# A nanobody against an actinomycete heme-binding protein

The target was a heme-binding protein from Actinomycetes, possibly a single domain of a longer chain. The site was a largely helical surface with bordering loops and strands, where aromatic and aliphatic side chains lay among several arginines.

Target sequence: MSQLTLEHAQKLSAAACDKAREIGVAMTVAIVDAGGHLVSLTRMDGAPFVVTEIAIGKAYTAASFGMPTSDVAERFADRVQFTTAIQVATQGRFMLSKGGLPIVADGRTIGGIAASGGTGEQDVTVVQAALT

Starting nanobody (VHH) sequence: QVQLQESGGGLVQPGGSLRLSCAASGSIFRPILDGWYRQDPGKGRELVALIFNGGLTAYAGSVKGRFTISRDNAKNTVYLEMSSLKPEDTAVYYCNAMYNTGGGSLEEFWGQGTQVTVSS

Folding the sequences together gives this model.
Amino acid sequence: MSQLTLEHAQKLSAAACDKAREIGVAMTVAIVDAGGHLVSLTRMDGAPFVVTEIAIGKAYTAASFGMPTSDVAERFADRVQFTTAIQVATQGRFMLSKGGLPIVADGRTIGGIAASGGTGEQDVTVVQAALT
Amino acid sequence: QVQLQESGGGLVQPGGSLRLSCAASGSIFRPILDGWYRQDPGKGRELVALIFNGGLTAYAGSVKGRFTISRDNAKNTVYLEMSSLKPEDTAVYYCNAMYNTGGGSLEEFWGQGTQVTVSS
């Protein structure tokens, strides 16, 4: 399996939402393919609407870089003018908040998954559980 | 080692057009993000345009509608099509690329710059 399918994304999204329920946080889960195109968006009941665009941006960033969004943030920590300009110019598709992870198959990035609605650590916990 | 070579700069009259090219050579594993920046003497580099490996583009407000960034993946070359040029577009233009070069890390590269002069 070298490409992200809808069925695969639905299983990942369901697993992320199950973990979010377990920890008691309503979240939005976004999954994009290797080209950054949205494949699945799931907003749990009660998740704030503002986190929808954040989840999409984190998933996009993780897919593009093939890295957790936290690692991308660390790489650019000293370049605030640069990262701010890119976040604005991309209308949030460059998003450095914790909670975006690459989806990897056969050593290759096939997409990205992100959750938003909790703390950064809760968001990571949710998506990591889905990928395990 | 990735090297970036800009070309296509020069002198142009207001309202004119130029096409900048940025050719990448060397051990390229996975392109991630390419961009064009410009710099006036004594100032920092200003973002002009970006293109992600998935095709998303973004532009500074001052060039939106006049400039178009594109990428030819087969040639590992990024272009900046510049039209309706204004004297304030005069600057040294730098290409920037972020690639995964096979070492498992993100690498960033800059070209040496190409001068664009829009004469009044």

All structures and changes in binding described here were computed, not measured. Residues are numbered sequentially along each chain, not by an antibody scheme. Each mutant was made from the incumbent, the best design up to that point, and compared with it.

## G103A

In silico, G103A in CDR3 improved affinity over the starting design. Neither glycine nor alanine touched the target steadily. Elsewhere, the binder's I32 and F52 gained contact with target S64, and its N100 formed a hydrogen bond to the backbone of target F65. Alanine allows fewer backbone conformations than glycine, so it may have helped indirectly by settling the loop. This mutant became the incumbent.

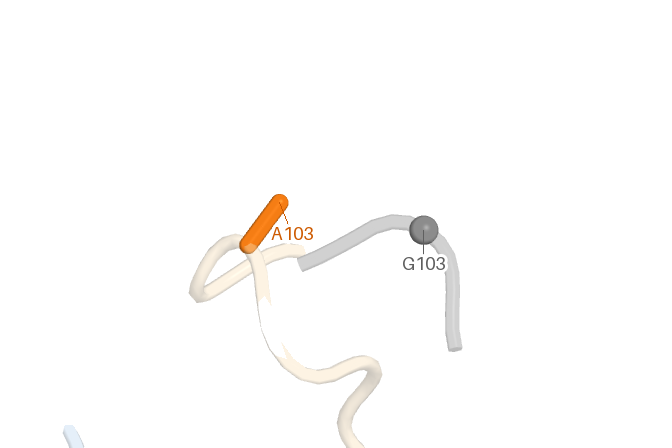
G103A, with no target residue near enough to draw; in close-ups the old side chain is gray, the new one orange and target residues blue. In every panel, a dashed line is a polar contact in that particular model; a bond that most other predictions lack is treated as absent in the text.

## N53P+E108D

Predicted binding after N53P+E108D was far weaker. In the incumbent, N53 in CDR2 had no steady partner, while E108 in CDR3 formed a salt bridge with target R79. The mutant could not be placed reliably on the target. Aspartate keeps the charge but has less reach, and proline constrains the backbone, so either edit could have been responsible.

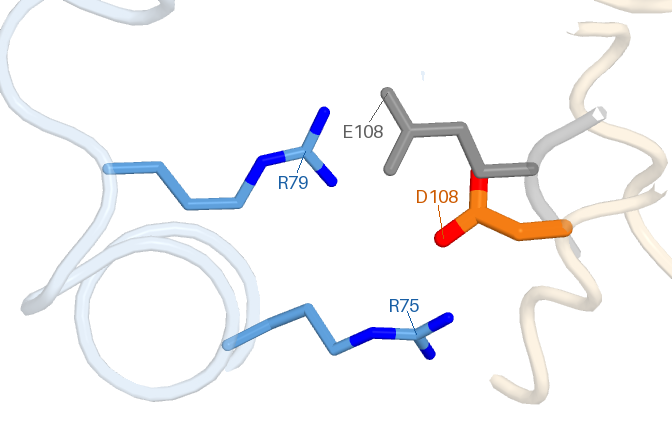
E108D with target R75 and R79.

## N100L+E108W

The CDR3 pair N100L+E108W was predicted to make a much worse binder. Leucine could not reproduce the hydrogen bond from N100 to the target's F65 backbone, and tryptophan could not replace the salt bridge to target R79. No dependable complex emerged, and the two losses could not be weighed separately.

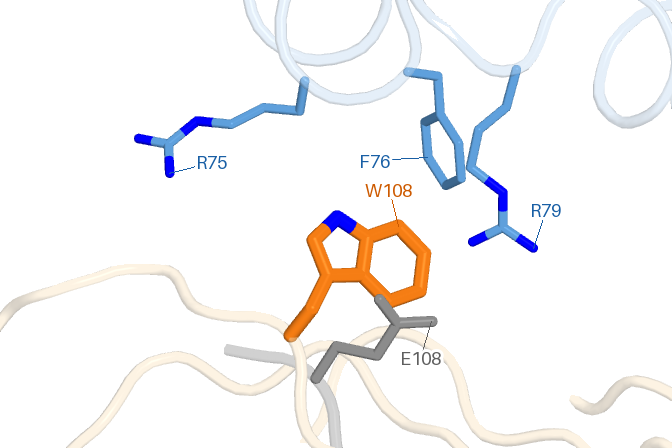
E108W with target R75, F76 and R79.

## T57P

With T57P in CDR2, computed affinity declined relative to the incumbent. Neither residue held a steady target contact, but the binder's F52 lost target S64 and its L56 lost target Y60. Proline removes a backbone NH and restricts the chain, which may have displaced these neighbours.

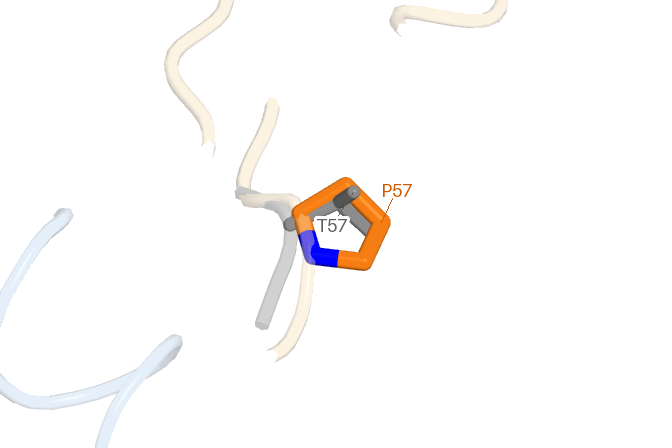
T57P, with no target residue near enough to draw.

## L56Y

Binding after L56Y was predicted to be much weaker. This CDR2 leucine had rested against target Y60 and R93, whereas the tyrosine mutant had no well-defined pose. Tyrosine can in principle pair with either residue, but its longer, rigid ring may not have fitted the space between them.

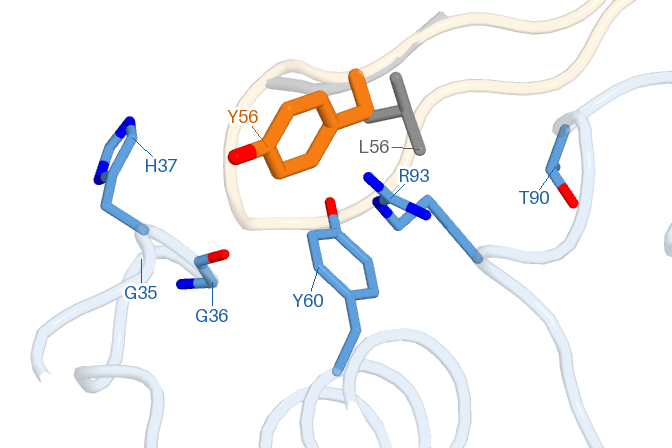
L56Y overlaid on the incumbent's pose, with target Y60, T90 and R93 among the residues drawn.

## R30H+Y59M

R30H+Y59M was probably a neutral change in predicted binding. In CDR1, R30 had hydrogen-bonded to the target's S64 backbone, while histidine lay against target R108. In CDR2, Y59 had grazed target A89, and methionine found no steady partner.

The pose shifted. The binder's L33, Y37 and L47 gained contacts with target F82, R79 and Q81, respectively, while its I32 lost target S64 and its F52 lost both Y60 and S64. Gains and losses apparently balanced, and the incumbent stayed.

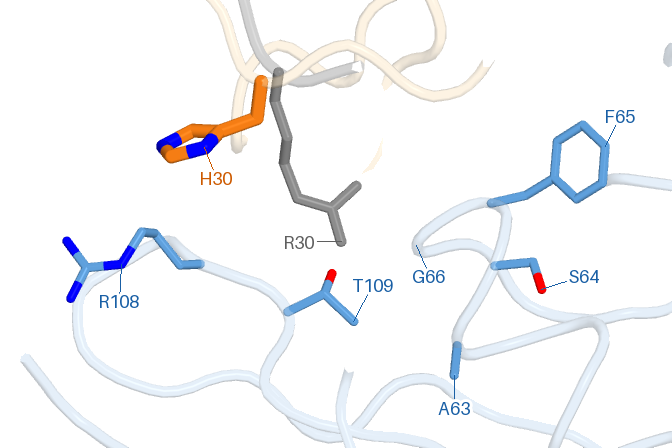
R30H with nearby target residues, including A63, S64 and R108.

## F52S+N53T

In silico, F52S+N53T in CDR2 sharply lowered affinity. The F52 ring had covered target Y60, S64 and T90, whereas N53 had no lasting contact. The mutant's position on the target was uncertain. Exchanging a large hydrophobic group for a small polar one was the likelier cause, although threonine's part was not isolated.

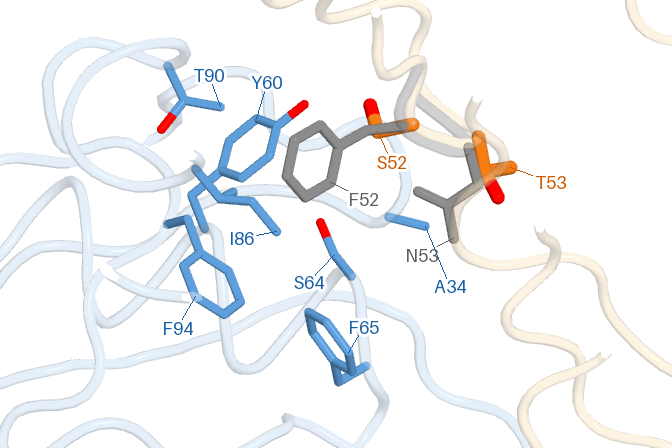
F52S+N53T overlaid on the incumbent's pose, with target Y60, S64 and T90 among the residues drawn.

## L56M

Modelled binding after L56M was weaker. No reliable pose showed whether methionine could inherit leucine's contacts with target Y60 and R93. It is similarly hydrophobic but unbranched and more flexible. Together with the tyrosine mutant, this suggested that shape mattered here as well as hydrophobicity.

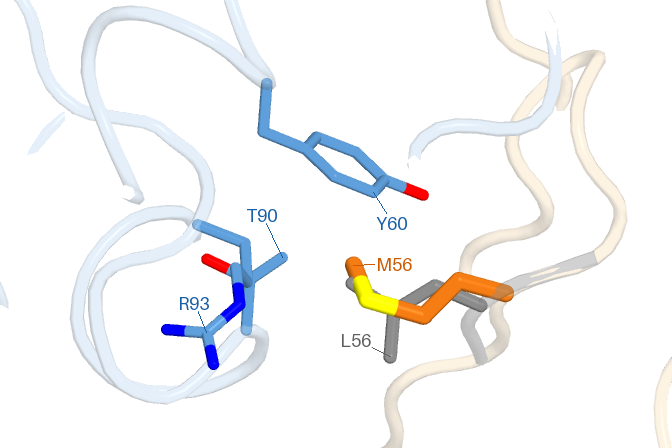
L56M with target Y60, T90 and R93.

## G104E+E108S

G104E+E108S in CDR3 was expected to bind far less well. G104 had only brushed target M67 and R75, while serine at binder position 108 removed the charge that paired with target R79. The mutant had no trustworthy pose. An acid elsewhere in the loop evidently did not compensate, and it may have carried a cost of its own.

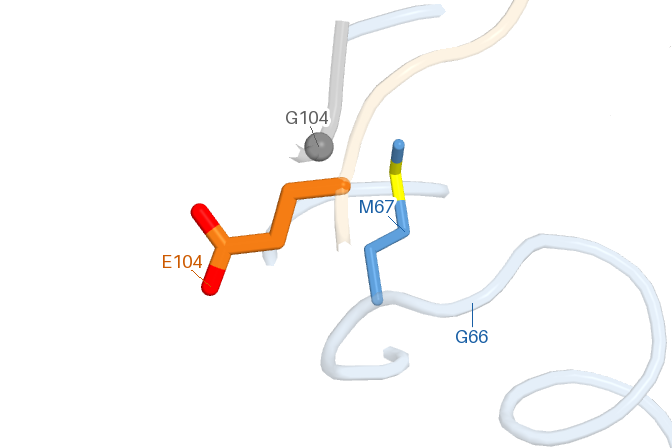
G104E with target G66 and M67.

## L50Q+L56G

The computed affinity of L50Q+L56G fell far below the incumbent's. Two CDR2 leucines were replaced: L50, which lay against target I86, and L56, which met target Y60 and R93. The complex could not be modelled with confidence. A polar amide suits an isoleucine surface poorly and glycine offers no side chain, so both edits may have contributed.

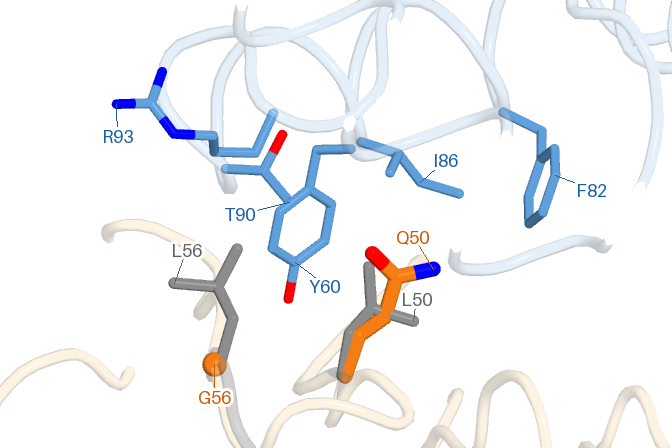
L50Q+L56G overlaid on the incumbent's pose, with target Y60, F82, I86, T90 and R93.

## L33V+F52L

Predicted binding after L33V+F52L was stronger. In CDR1, L33 had scarcely reached target I86, whereas valine sat against target F82. In CDR2, leucine exchanged the ring's contacts with target Y60, S64 and T90 for one with I86.

The framework also engaged: Y37 hydrogen-bonded to target R79, and L47 met target Q81 through both packing and a backbone hydrogen bond. The binder's I32 lost target S64, and its L56 lost Y60 and R93. The smaller hydrophobic pair may have let the nanobody seat better on the helix bearing target F82 and I86. Neither edit could be credited alone, and both passed into the new incumbent.

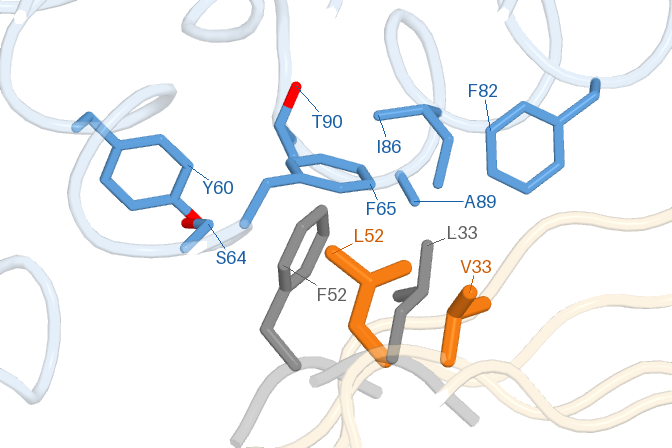
L33V+F52L with nearby target residues, including Y60, F82, I86 and T90.

## N100I

N100I in CDR3 was predicted to make a worse binder. Asparagine had hydrogen-bonded to the target's F65 backbone, while isoleucine made only glancing contact with that residue. A new contact between binder F29 and target R108 did not compensate. The position seemed to need a polar partner for the target's main chain, despite the aromatic ring nearby.

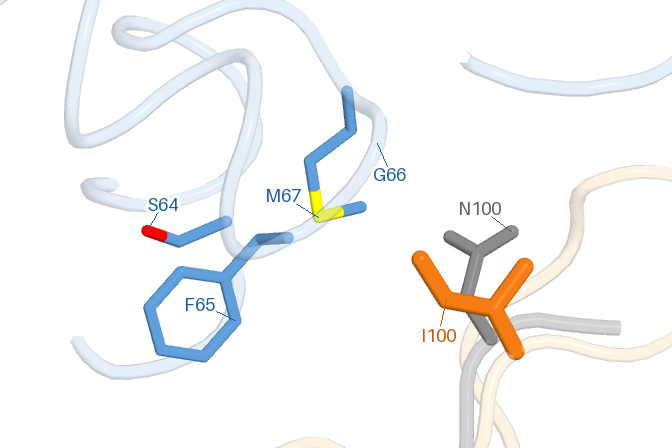
N100I with target S64, F65, G66 and M67.

## G104Y

In silico, G104Y raised affinity above the incumbent's. Glycine had only skimmed target G66 and M67, but tyrosine extended from CDR3 to the target's strand residues P102 and V104. Aromatic rings pack well against proline and valine, and covering this additional nonpolar patch plausibly explained the gain. The mutant became the incumbent.

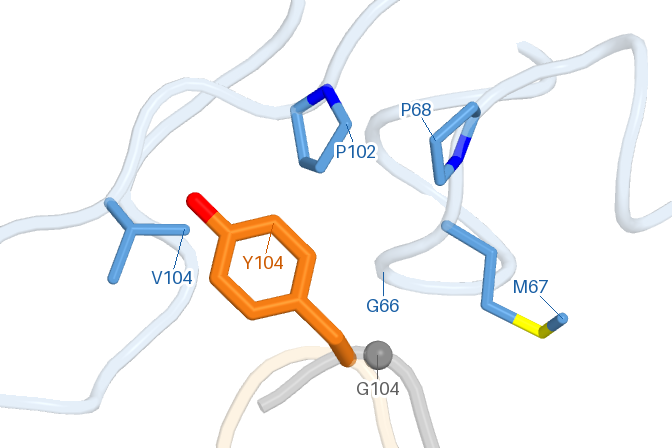
G104Y with target G66, M67, P68, P102 and V104.

## E108M

Binding after E108M was computed to be far weaker. Methionine has roughly glutamate's reach but no charge to pair with target R79, and no convincing pose was found. This single edit implicated the salt bridge more directly than the double mutants had. It also suggested that their edits at binder position 108 could have sufficed to explain their declines.

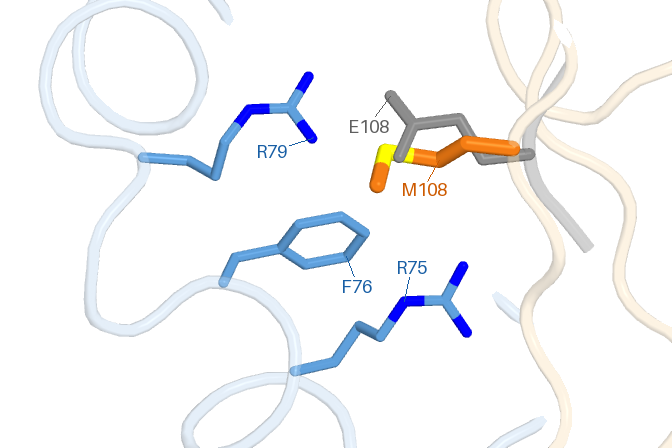
E108M overlaid on the incumbent's pose, with target R75, F76 and R79.

## V33I+Y104F

V33I+Y104F was expected to bind less well than the incumbent. Isoleucine kept valine's contact with target F82 and added F65 and I86. Phenylalanine kept target P102, exchanged V104 for P68, and formed a backbone-to-backbone hydrogen bond with target G66.

The binder's A103 also gained a backbone hydrogen bond with target G107, and its L106 packed against target R75. However, binder R30 lost its bonds to the target's A63 and S64 backbone, and binder A58 lost target V88. Added bulk or the missing hydroxyl may have disturbed the fit, but the edits were not tested apart.

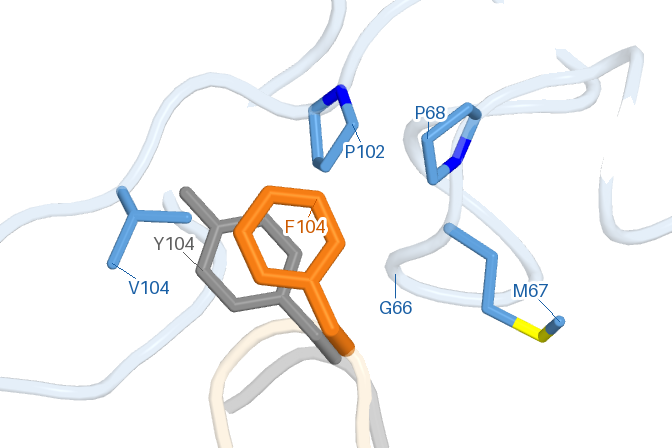
Y104F with target G66, M67, P68, P102 and V104.

## G55R+T57P

In silico, the affinity of G55R+T57P in CDR2 was on par with the incumbent's. Arginine hydrogen-bonded to the target's G35 backbone, where glycine had no steady contact, and proline grazed target A89 as threonine had. The binder's V33 and L52 gained target F65, and its N53 bonded to the target's S64 backbone.

These additions brought no net benefit, so neither edit was kept. Proline's earlier cost may have been offset by arginine, or may have disappeared because binder L56 no longer leaned on target Y60.

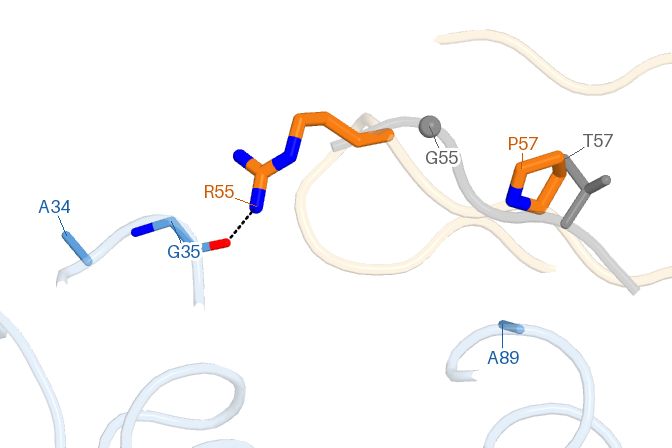
G55R+T57P with target A34, G35 and A89.

## G55R

Predicted binding after G55R alone was about the same. This time arginine, like glycine, had no steady target contact. Binder V33 gained target F65, while binder R30 lost its bond to the target's S64 backbone. The position appeared to tolerate a long side chain without profiting from it, and the incumbent stayed.

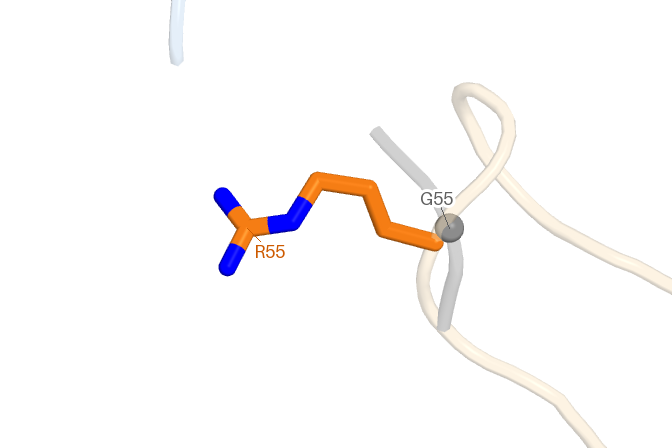
G55R, with no target residue near enough to draw.

## L106T

L106T in CDR3 was predicted to make a much worse binder. Leucine had nestled among target F65, M67 and F76, with a backbone hydrogen bond to target R75. Threonine kept that bond and the M67 contact, but no longer packed against either phenylalanine. It instead hydrogen-bonded to the target's F65 backbone, and binder A103 gained a backbone bond with target G107. These polar contacts apparently could not repay the loss of hydrophobic burial.

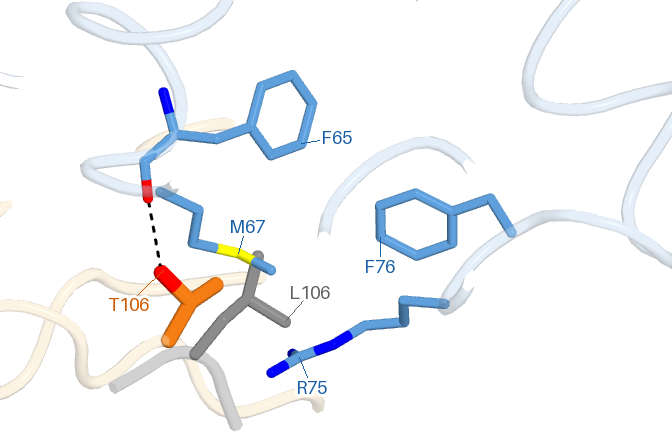
L106T with target F65, M67, R75 and F76.

## What the target asked of a binder

The best design carried L33V+F52L+G103A+G104Y. It was predicted to bind far better than the starting nanobody, and its interface was modelled with confidence.

Final sequence: QVQLQESGGGLVQPGGSLRLSCAASGSIFRPIVDGWYRQDPGKGRELVALILNGGLTAYAGSVKGRFTISRDNAKNTVYLEMSSLKPEDTAVYYCNAMYNTGAYSLEEFWGQGTQVTVSS

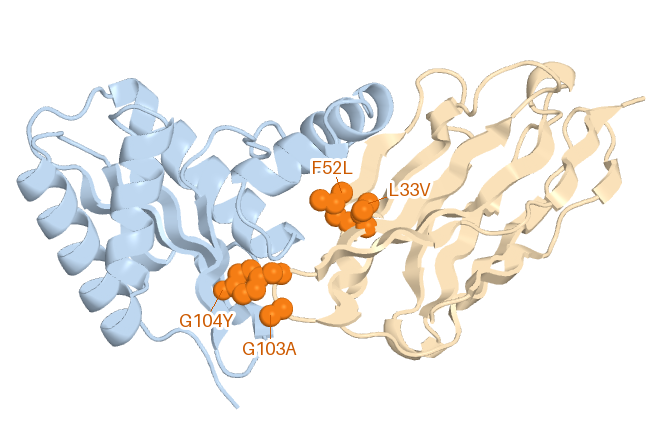
The final complex, with the target pale blue, the binder pale orange and side chains that differ from the start as orange spheres.

The predictions favored a hydrophobic centre built around the target's F65, F76, F82 and I86. Binder L106 was its best-supported member, alongside I32, V33, L50, L52 and M98, although I32 and M98 were never varied. Moderate size suited the paired binder positions 33 and 52, where valine and leucine outperformed leucine and phenylalanine. Leucine was also preferred at binder position 56, though that was tested before its contact moved to target A89.

Around this centre, the predictions favored glutamate at binder position 108 for target R79 and asparagine at 100 for the target's F65 backbone. Tyrosine at binder position 104 extended the interface to target P102 and V104, with alanine preferred to glycine just before it. The binder's R30, Y37 and L47 supplied further hydrogen bonds.

The changes to avoid, on these predictions, were removing the charge of binder E108, making N100 hydrophobic, and replacing interface leucines with small or polar residues. Additional contacts were no guarantee of better predicted binding, especially when they came at the expense of existing ones.